Designing a minibinder against an AA1-like domain

The site on this AA1-like domain-containing protein from Hyphomicrobiales combines an exposed strand edge, a patch of nonpolar side chains and a polar rim that includes an aspartate. The chemical problem is to pair with the backbone, cover the nonpolar surface and accommodate the rim, all with one 71-residue fold. Every structure and every change in binding described here comes from a prediction, with nothing measured at the bench.

Target sequence: MKLIASLLASTPLAAMPSLSVHAECRFSPFSFFPDRNDSVRVEVATDTNSFCDNSFREGPGYKFTKISVVSAPPHGIIATLGPMHYAYHALPNFKGTDQYTLKACAVVQGRHGCSTLTYVVTVQ

Starting binder: QKLNEEVILEFKIGDAKIRVVPLDDKTLLVEVTFPDGEVMEGWAPKGVNDEETLKPYFPKIIKEYLKRKKQ

Predicted starting complex, target first:
């Protein structure tokens, strides 16, 4: 399952393996359906120097109305700006696992609902 | 939630006003109010309750807000 970081670290033919894994903020691919009130899990890899911001995408008949913080991260700061933008940053000097949970609400073709998104954060 | 508004810390970054209030035993609520009345909310652990620690984080978020206003 852990196929990603190792392959990237050995990509350059500079022929030297990387001694450290460089982690910018990365989210696993995910999708969710607020009108089904679903729950999804998102894996995040970051470090203490990276600002993890993300925005949901809207489309015709698909409008986000609110983000709520269901569970705040004990080792970082989570912030929201409007109904579809949020950002995470780990606290200084933290390394390990963090977690936060958001509820994202939207109207999809006239139907209102909210998805629960749990972000499992690895901070290196 | 708040009775007499226990503001722990209040400061400005540019024209944005930052207020930090207790939310529960483990968490602080960080409210950032912009001049147009829009409010951004942050959630920080209780150990992060001083201006020195919070200041570096919020300028990046405020910068992102200003970028979005240009749309």
């Amino acid at each position: 399952m852990k196929l990603i970081a190792s392959l990237l670290a050995s990509t350059p033919l500079a022929a030297m393996p990387s001694l450290s894994v460089h982690a910018e903020c990365r989210f696993s691919p995910f999708s969710f359906f607020p009108d089904r009130n679903d729950s999804v899990r998102v894996e995040v890899a970051t470090d203490t120097n990276s600002f993890c911001d993300n925005s949901f995408r809207e489309g015709p008949g698909y409008k986000f109305t609110k983000i709520s913080v269901v569970s705040a991260p004990p080792h970082g700061i989570i912030a929201t700006l409007g109904p579809m933008h949020y950002a995470y940053h780990a606290l200084p000097n933290f390394k390990g696992t963090d977690q936060y949970t958001l509820k994202a609400c939207a109207v999809v073709q006239g139907r209102h609902g909210c998805s629960t998104l749990t972000y499992v954060v690895t901070v290196q | 939630q708040k009775l007499n508004e226990e503001v722990i810390l209040e400061f400005k970054i540019g024209d944005a006003k930052i207020r930090v209030v207790p939310l529960d035993d483990k968490t602080l609520l960080v409210e950032v109010t912009f001049p147009d009345g829009e409010v951004m909310e942050g959630w920080a652990p209780k150990g992060v309750n001083d201006e020195e620690t919070l200041k570096p984080y919020f300028p990046k978020i405020i910068k992102e807000y200003l970028k979005r206003k240009k749309q």

In the starting model, the binder's fourth strand pairs with the target through backbone hydrogen bonds, from binder E41 to target T80 and from binder W43 to target I78. The binder's helix lies over target F51, I77 and L81 and reaches the rim at D53, S55 and H85. Each round modifies the parent, meaning the best design so far, and is compared with it. Replacements are always in the binder.

Round 1. E to P at position 64 removes a helix glutamate that sits near the like charge of target D53. The variant is predicted to bind less strongly than the parent and is dropped. The proline only grazes target L81 and H85, while binder E38 gains contact with L81. Proline cannot donate a backbone hydrogen bond, so strain in the helix may outweigh any relief from repulsion.

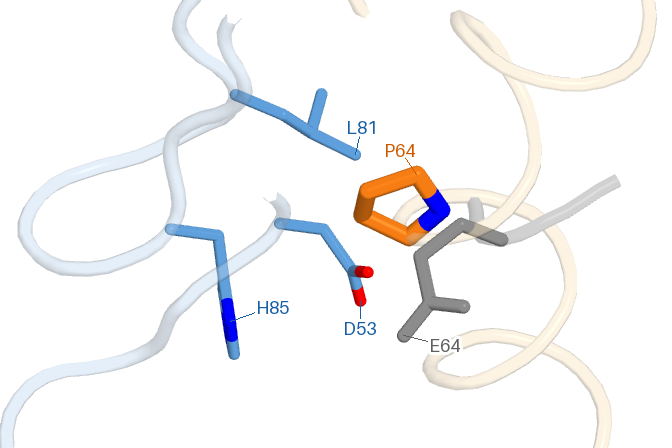
E to P at position 64 near target D53, L81 and H85, with the old side chain gray, the new one orange and target residues blue. Only one of the repeated predictions is pictured each time, with dashes for its possible hydrogen bonds; the discussion ignores those that don't recur across predictions.

Round 2. V to Y at position 48 alters a loop residue resting on target L91, and E to H at position 64 again removes the acid beside target D53. The pair hurts predicted binding and is discarded. The tyrosine keeps the L91 contact, and the histidine hydrogen bonds to D53. These favorable-looking contacts do not explain the loss, and either replacement could be responsible.

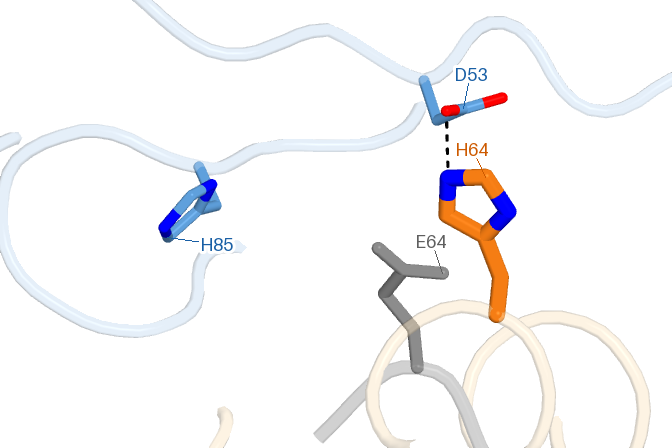
E to H at position 64, with target D53 and H85.

Round 3. G to V at position 42 adds a side chain on the pairing strand, where glycine hardly reaches target I78 and A79. Per the model, this probably boosts affinity, and the variant becomes the parent. The valine packs against target I77 and A79, although binder A44 loses its hold on I77. Valine branches at the beta carbon and favors strands, so it plausibly steadies the backbone while covering nonpolar surface.

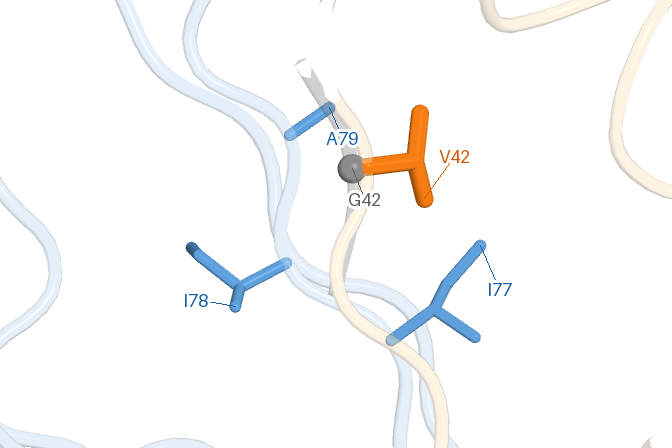
G to V at position 42, with target I77, I78 and A79.

Round 4. M to V at position 40, I to V at position 61 and Y to F at position 65 trim residues that lie on target L81, F51 and L81, respectively. The computed verdict is detrimental, and the parent stays. Binder V61 and F65 keep their partners, but V40 only brushes target T80 and L81. Thinner packing may be the cost, though it cannot be assigned to one replacement.

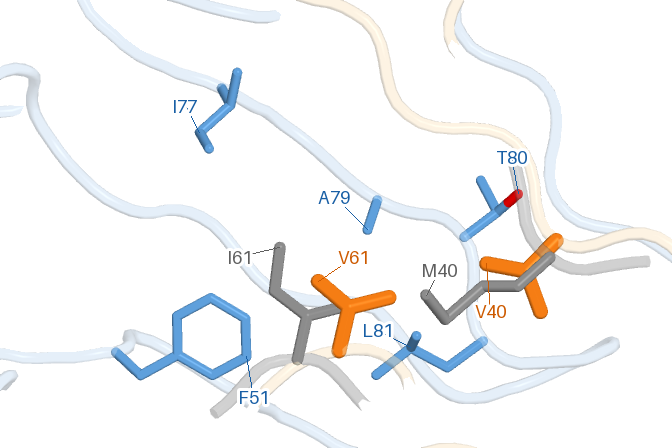
I to V at position 61 and M to V at position 40, with target F51, A79, T80 and L81.

Round 5. I to V at position 61 is made alone, shortening the helix residue that leans on target F51. The predicted strength of binding shrinks sharply, and the variant is dropped. Valine still touches F51, so the contacts offer little explanation. The missing methyl group may matter with this particular set of neighbors.

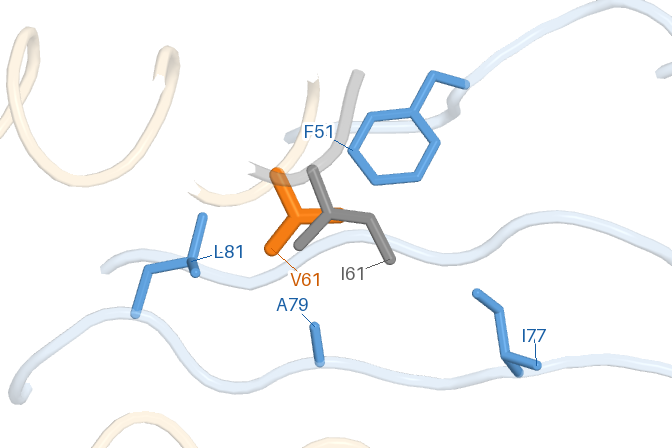
I to V at position 61, with target F51, I77, A79 and L81.

Round 6. K to R at position 55 changes a residue with no lasting target contact, and Y to F at position 65 changes one on target L81. With them comes Y to M at position 57, where tyrosine lies against target I77 and H89 and hydrogen bonds to the A90 backbone. The variant is expected to bind about as strongly as the parent and is not kept. Methionine gives up the hydrogen bond and H89, keeps I77 and reaches target L91 and P92, perhaps an even trade. Binder R55 stays clear of the target, and F65 remains on L81.

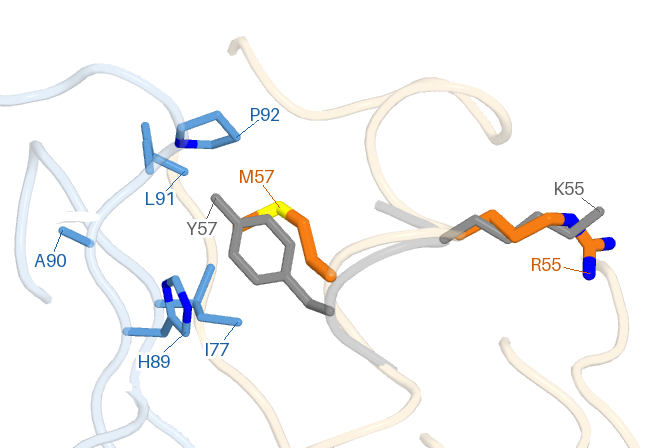
Y to M at position 57 and K to R at position 55, with target I77, H89, A90, L91 and P92.

Round 7. M to V at position 40, on target L81, joins Y to M at position 57, on target I77, H89 and A90, and P to T at position 59, away from the interface. The combination helps predicted binding, and all three replacements carry forward. Binder V40 has little contact and T59 none that persists, but M57 now spans target I77, H89, L91 and P92. Binder K60 gains hydrogen bonds to target H89 and the N49 backbone, and binder E64 settles on target F51. A flexible methionine and a helix relieved of proline may seat better together, but no single replacement can be credited.

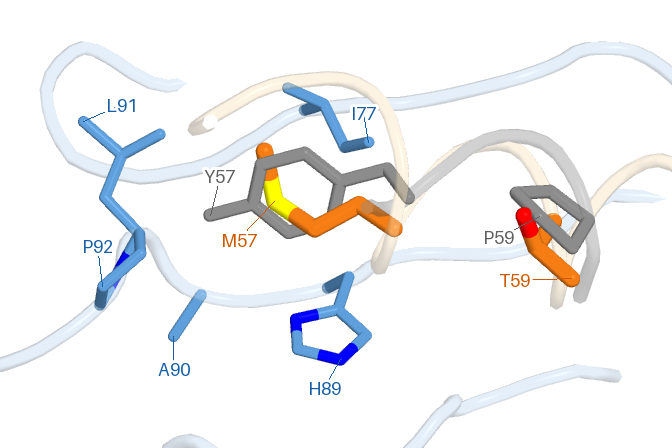
Y to M at position 57 and P to T at position 59, with target I77, H89, A90, L91 and P92.

Round 8. A to G at position 44 strips a residue that skims target G76 and I77, and E to D at position 64 shortens one lying on target F51 and D53. The model suggests much lower affinity, so the parent stands. The glycine remains marginal and the aspartate loses steady contact. Binder K60 and R68 also lose their hydrogen bonds to target H89 and H85, respectively. Glycine is a poor strand former and aspartate a poor helix former, so both elements may loosen.

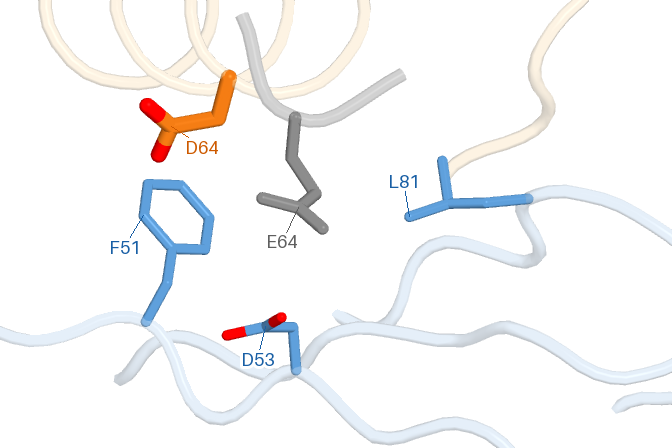
E to D at position 64, with target F51, D53 and L81.

Round 9. E to Q at position 41 changes a residue paired with the backbone of target T80, and P to S at position 45 removes a ring packed against target P74, G76 and L91. The computed verdict is strongly detrimental, and neither is kept. Glutamine preserves the pairing, while serine only grazes target A72, P73 and P74. Lost nonpolar packing at position 45 is the likelier cause, though it is not isolated.

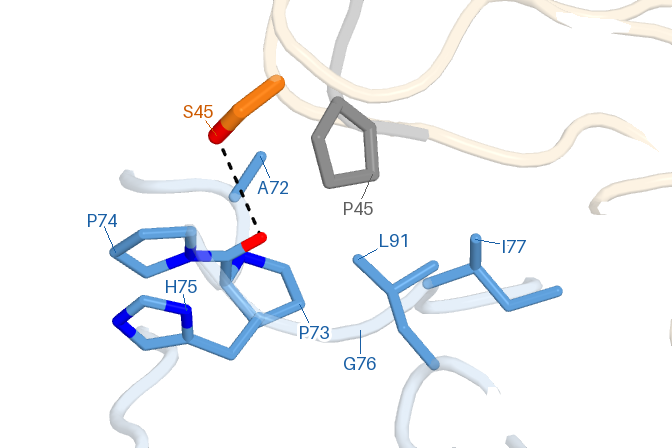
P to S at position 45, with target A72, P73, P74, G76 and L91.

Round 10. T to E at position 27 alters a residue just within reach of target A72, and P to V at position 45 again removes the ring from target P74, G76 and L91. Modelled binding strength shrinks greatly, leaving the parent in place. The glutamate hydrogen bonds to the A72 backbone. Valine touches A72 and P74 but misses G76 and L91. Together with round 9, this suggests that proline's shape matters beyond its nonpolar character, although both tests include another replacement.

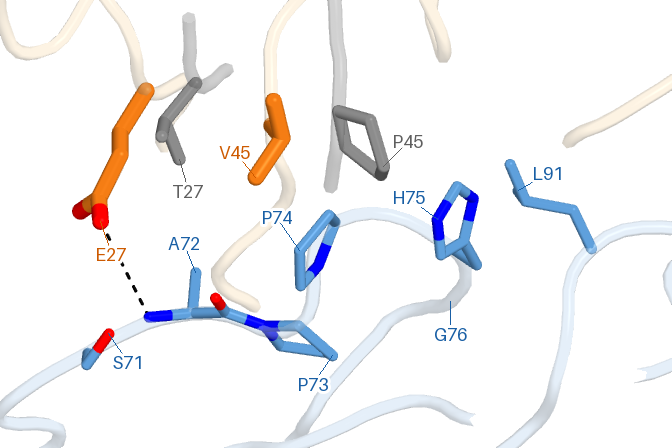
P to V at position 45 and T to E at position 27, with target A72, P74, G76 and L91.

Round 11. V to L at position 42 enlarges the strand residue on target I77 and A79. The variant is predicted to bind less strongly than the parent and is set aside. Leucine keeps both partners, and binder A44 even regains I77. The cause may instead be shape, since leucine lacks the beta branch that suits a strand.

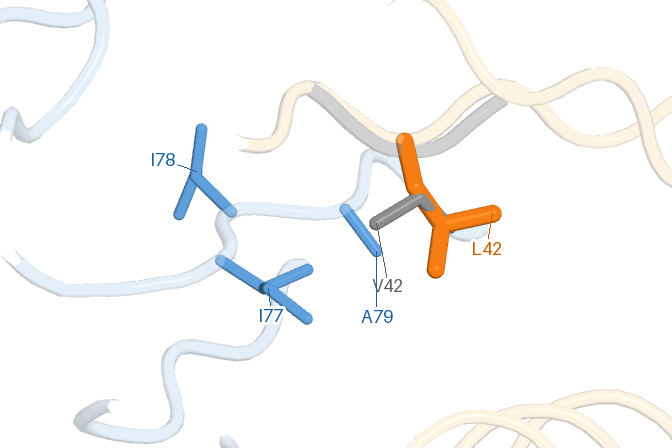
V to L at position 42, with target I77, I78 and A79.

Round 12. Q to R at position 1 changes the terminus, away from the target, and F to H at position 58 changes a ring at the fringe of target I77. The pair is about neutral for predicted binding and is not adopted. Arginine finds no steady partner, histidine stays at the fringe, and binder K60 adds packing on target H89. Both positions seem peripheral in this parent.

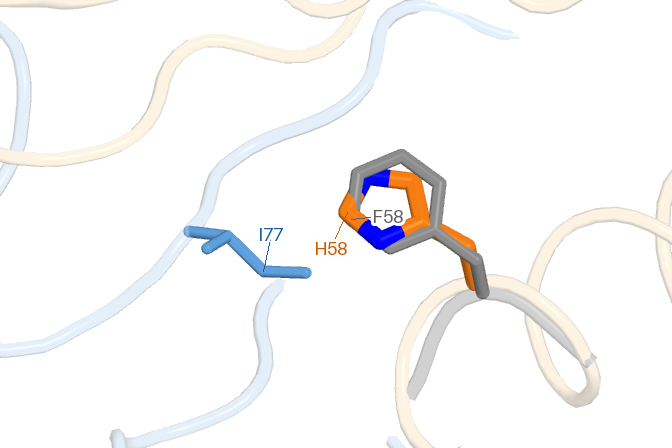
F to H at position 58, with target I77.

Round 13. A to V at position 44 enlarges the residue skimming target G76 and I77. Per the model, this probably leaves affinity about where it was, and the parent stays. Valine does pack against I77, but binder V42 and M57 already cover that residue, so further contact may add little.

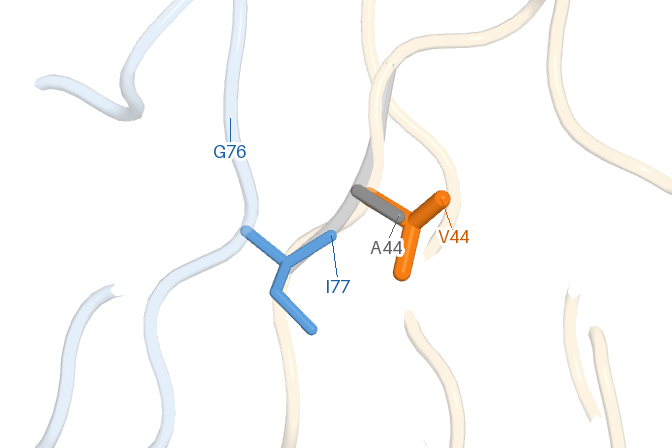
A to V at position 44, with target G76 and I77.

Round 14. R to K at position 19 and D to N at position 24 lie away from the interface, while Y to F at position 65 alters a ring now only brushing target L81. The computed verdict is inconsequential, and none is retained. Contacts at all three positions are unchanged, which suggests that the tyrosine hydroxyl contributes little here.

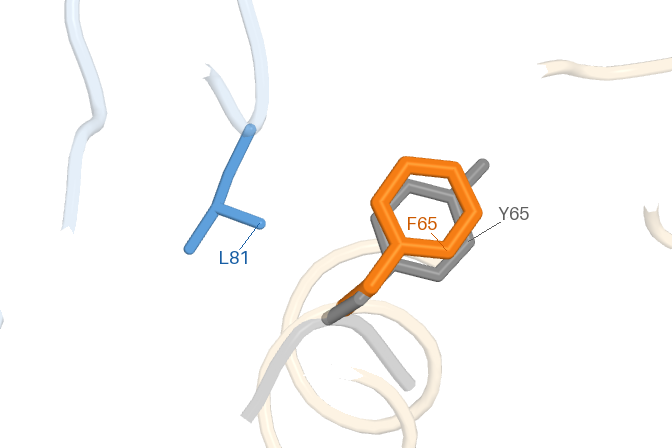
Y to F at position 65, with target L81.

Round 15. A to P at position 44, beside target G76 and I77, accompanies I to K at position 61, on target F51 and A79. The third replacement, R to K at position 68, removes a salt bridge to target D53 and hydrogen bonds to target S55 and H85. Predicted binding strength falls steeply, and the variant is dropped. Binder K61 forms its own salt bridge with D53 but leaves A79, K68 has no steady partner, and P44 stays marginal. Proline in a strand, charge on a nonpolar patch and the loss of arginine's network could each contribute.

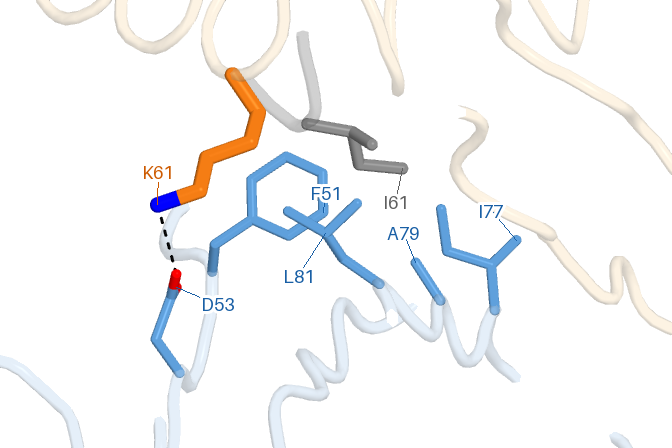
I to K at position 61, with target F51, D53 and A79.

Round 16. A to K at position 44 and F to Y at position 58 change residues at the edge of target I77. K to N at position 60 shortens a lysine that lies on target F51 and hydrogen bonds to target H89 and the N49 backbone. The variant is expected to bind less strongly than the parent and is discarded. Binder K44 packs on I77, Y58 loses contact, and N60 scarcely reaches F51. The missing hydrogen bonds are a plausible but unisolated cause.

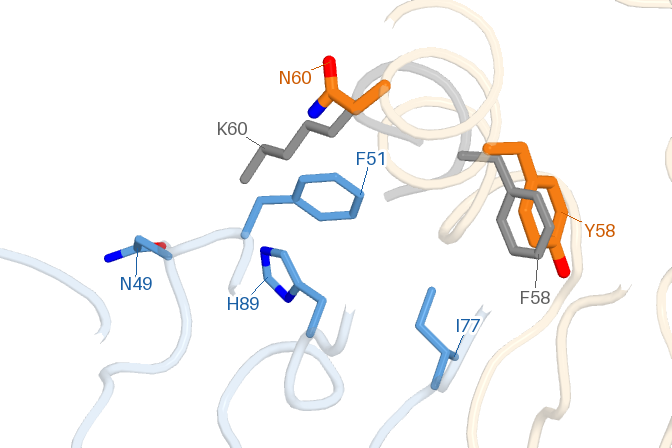
K to N at position 60 and F to Y at position 58, with target N49, F51, I77 and H89.

Round 17. V to I at position 42 adds a methyl group to the residue on target I77 and A79. The change is roughly neutral for modelled binding, so valine stays. Isoleucine keeps I77 but loses A79, and binder I61 picks up I77. That isoleucine is tolerated while its isomer leucine is not supports a preference for beta branching.

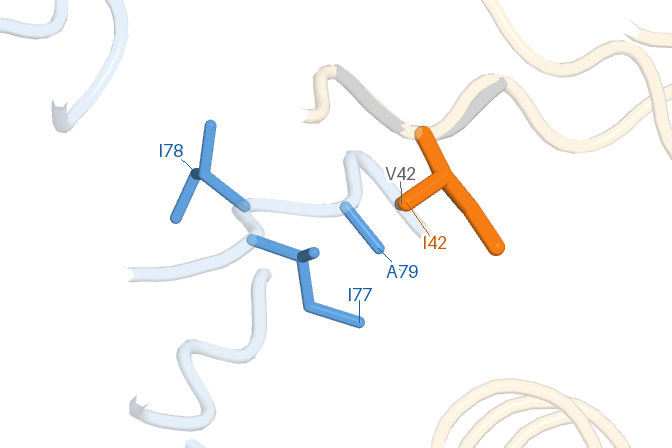
V to I at position 42, with target I77, I78 and A79.

Round 18. I to V at position 61, on target F51 and A79, is paired with Y to F at position 65, which brushes target L81. The model indicates that this probably boosts affinity, and the variant becomes the parent. Valine keeps both partners, binder F65 and E64 now pack on L81, and binder K60 packs on target H89. Round 4 had both replacements and lost ground, but lacked M57 and T59. The smaller valine may therefore suit the helix only with the right neighbors.

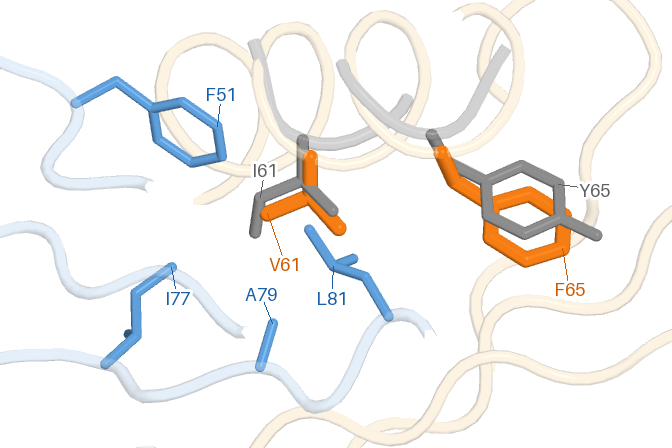
I to V at position 61 and Y to F at position 65, with target F51, I77, A79 and L81.

The best design is the round 18 variant, which carries V40, V42, M57, T59, V61 and F65. It is predicted to bind far better than the start, with a confidently modelled interface.

Final binder: QKLNEEVILEFKIGDAKIRVVPLDDKTLLVEVTFPDGEVVEVWAPKGVNDEETLKPMFTKVIKEFLKRKKQ

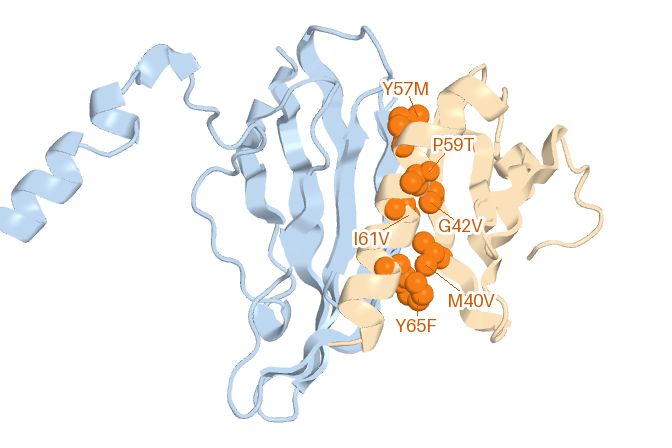
The final complex, with the target pale blue, the binder pale orange and side chains that differ from the start as orange spheres.

The predictions favor a binder strand that pairs with target T80 and I78 through positions 41 and 43, with the untested W43 covering target V69, A72, I78 and T80. Position 42 favors a beta-branched residue over target I77 and A79, the one gain traced to a single replacement. Position 45 appears to need proline against target P74, G76 and L91.

On the binder's helix, the predictions favor nonpolar side chains over the central patch: M57 across target I77, H89, L91 and P92, V61 on target F51 and A79, and F65 on target L81. These work as a set, since valine at 61 is costly alone in an earlier parent. The rim appears to suit long charged side chains, with binder K60 reaching target N49 and H89, binder E64 lying across target F51, D53 and L81, and binder R68 engaging target D53, S55 and H85.

The predictions argue against leucine at 42, proline at 64 and, less certainly, lysine at 61 or shorter residues at 60, 64 and 68. They also caution against trusting one new polar contact, because the variants that add a hydrogen bond or salt bridge to target D53 from position 64 or 61 both fall behind their parent.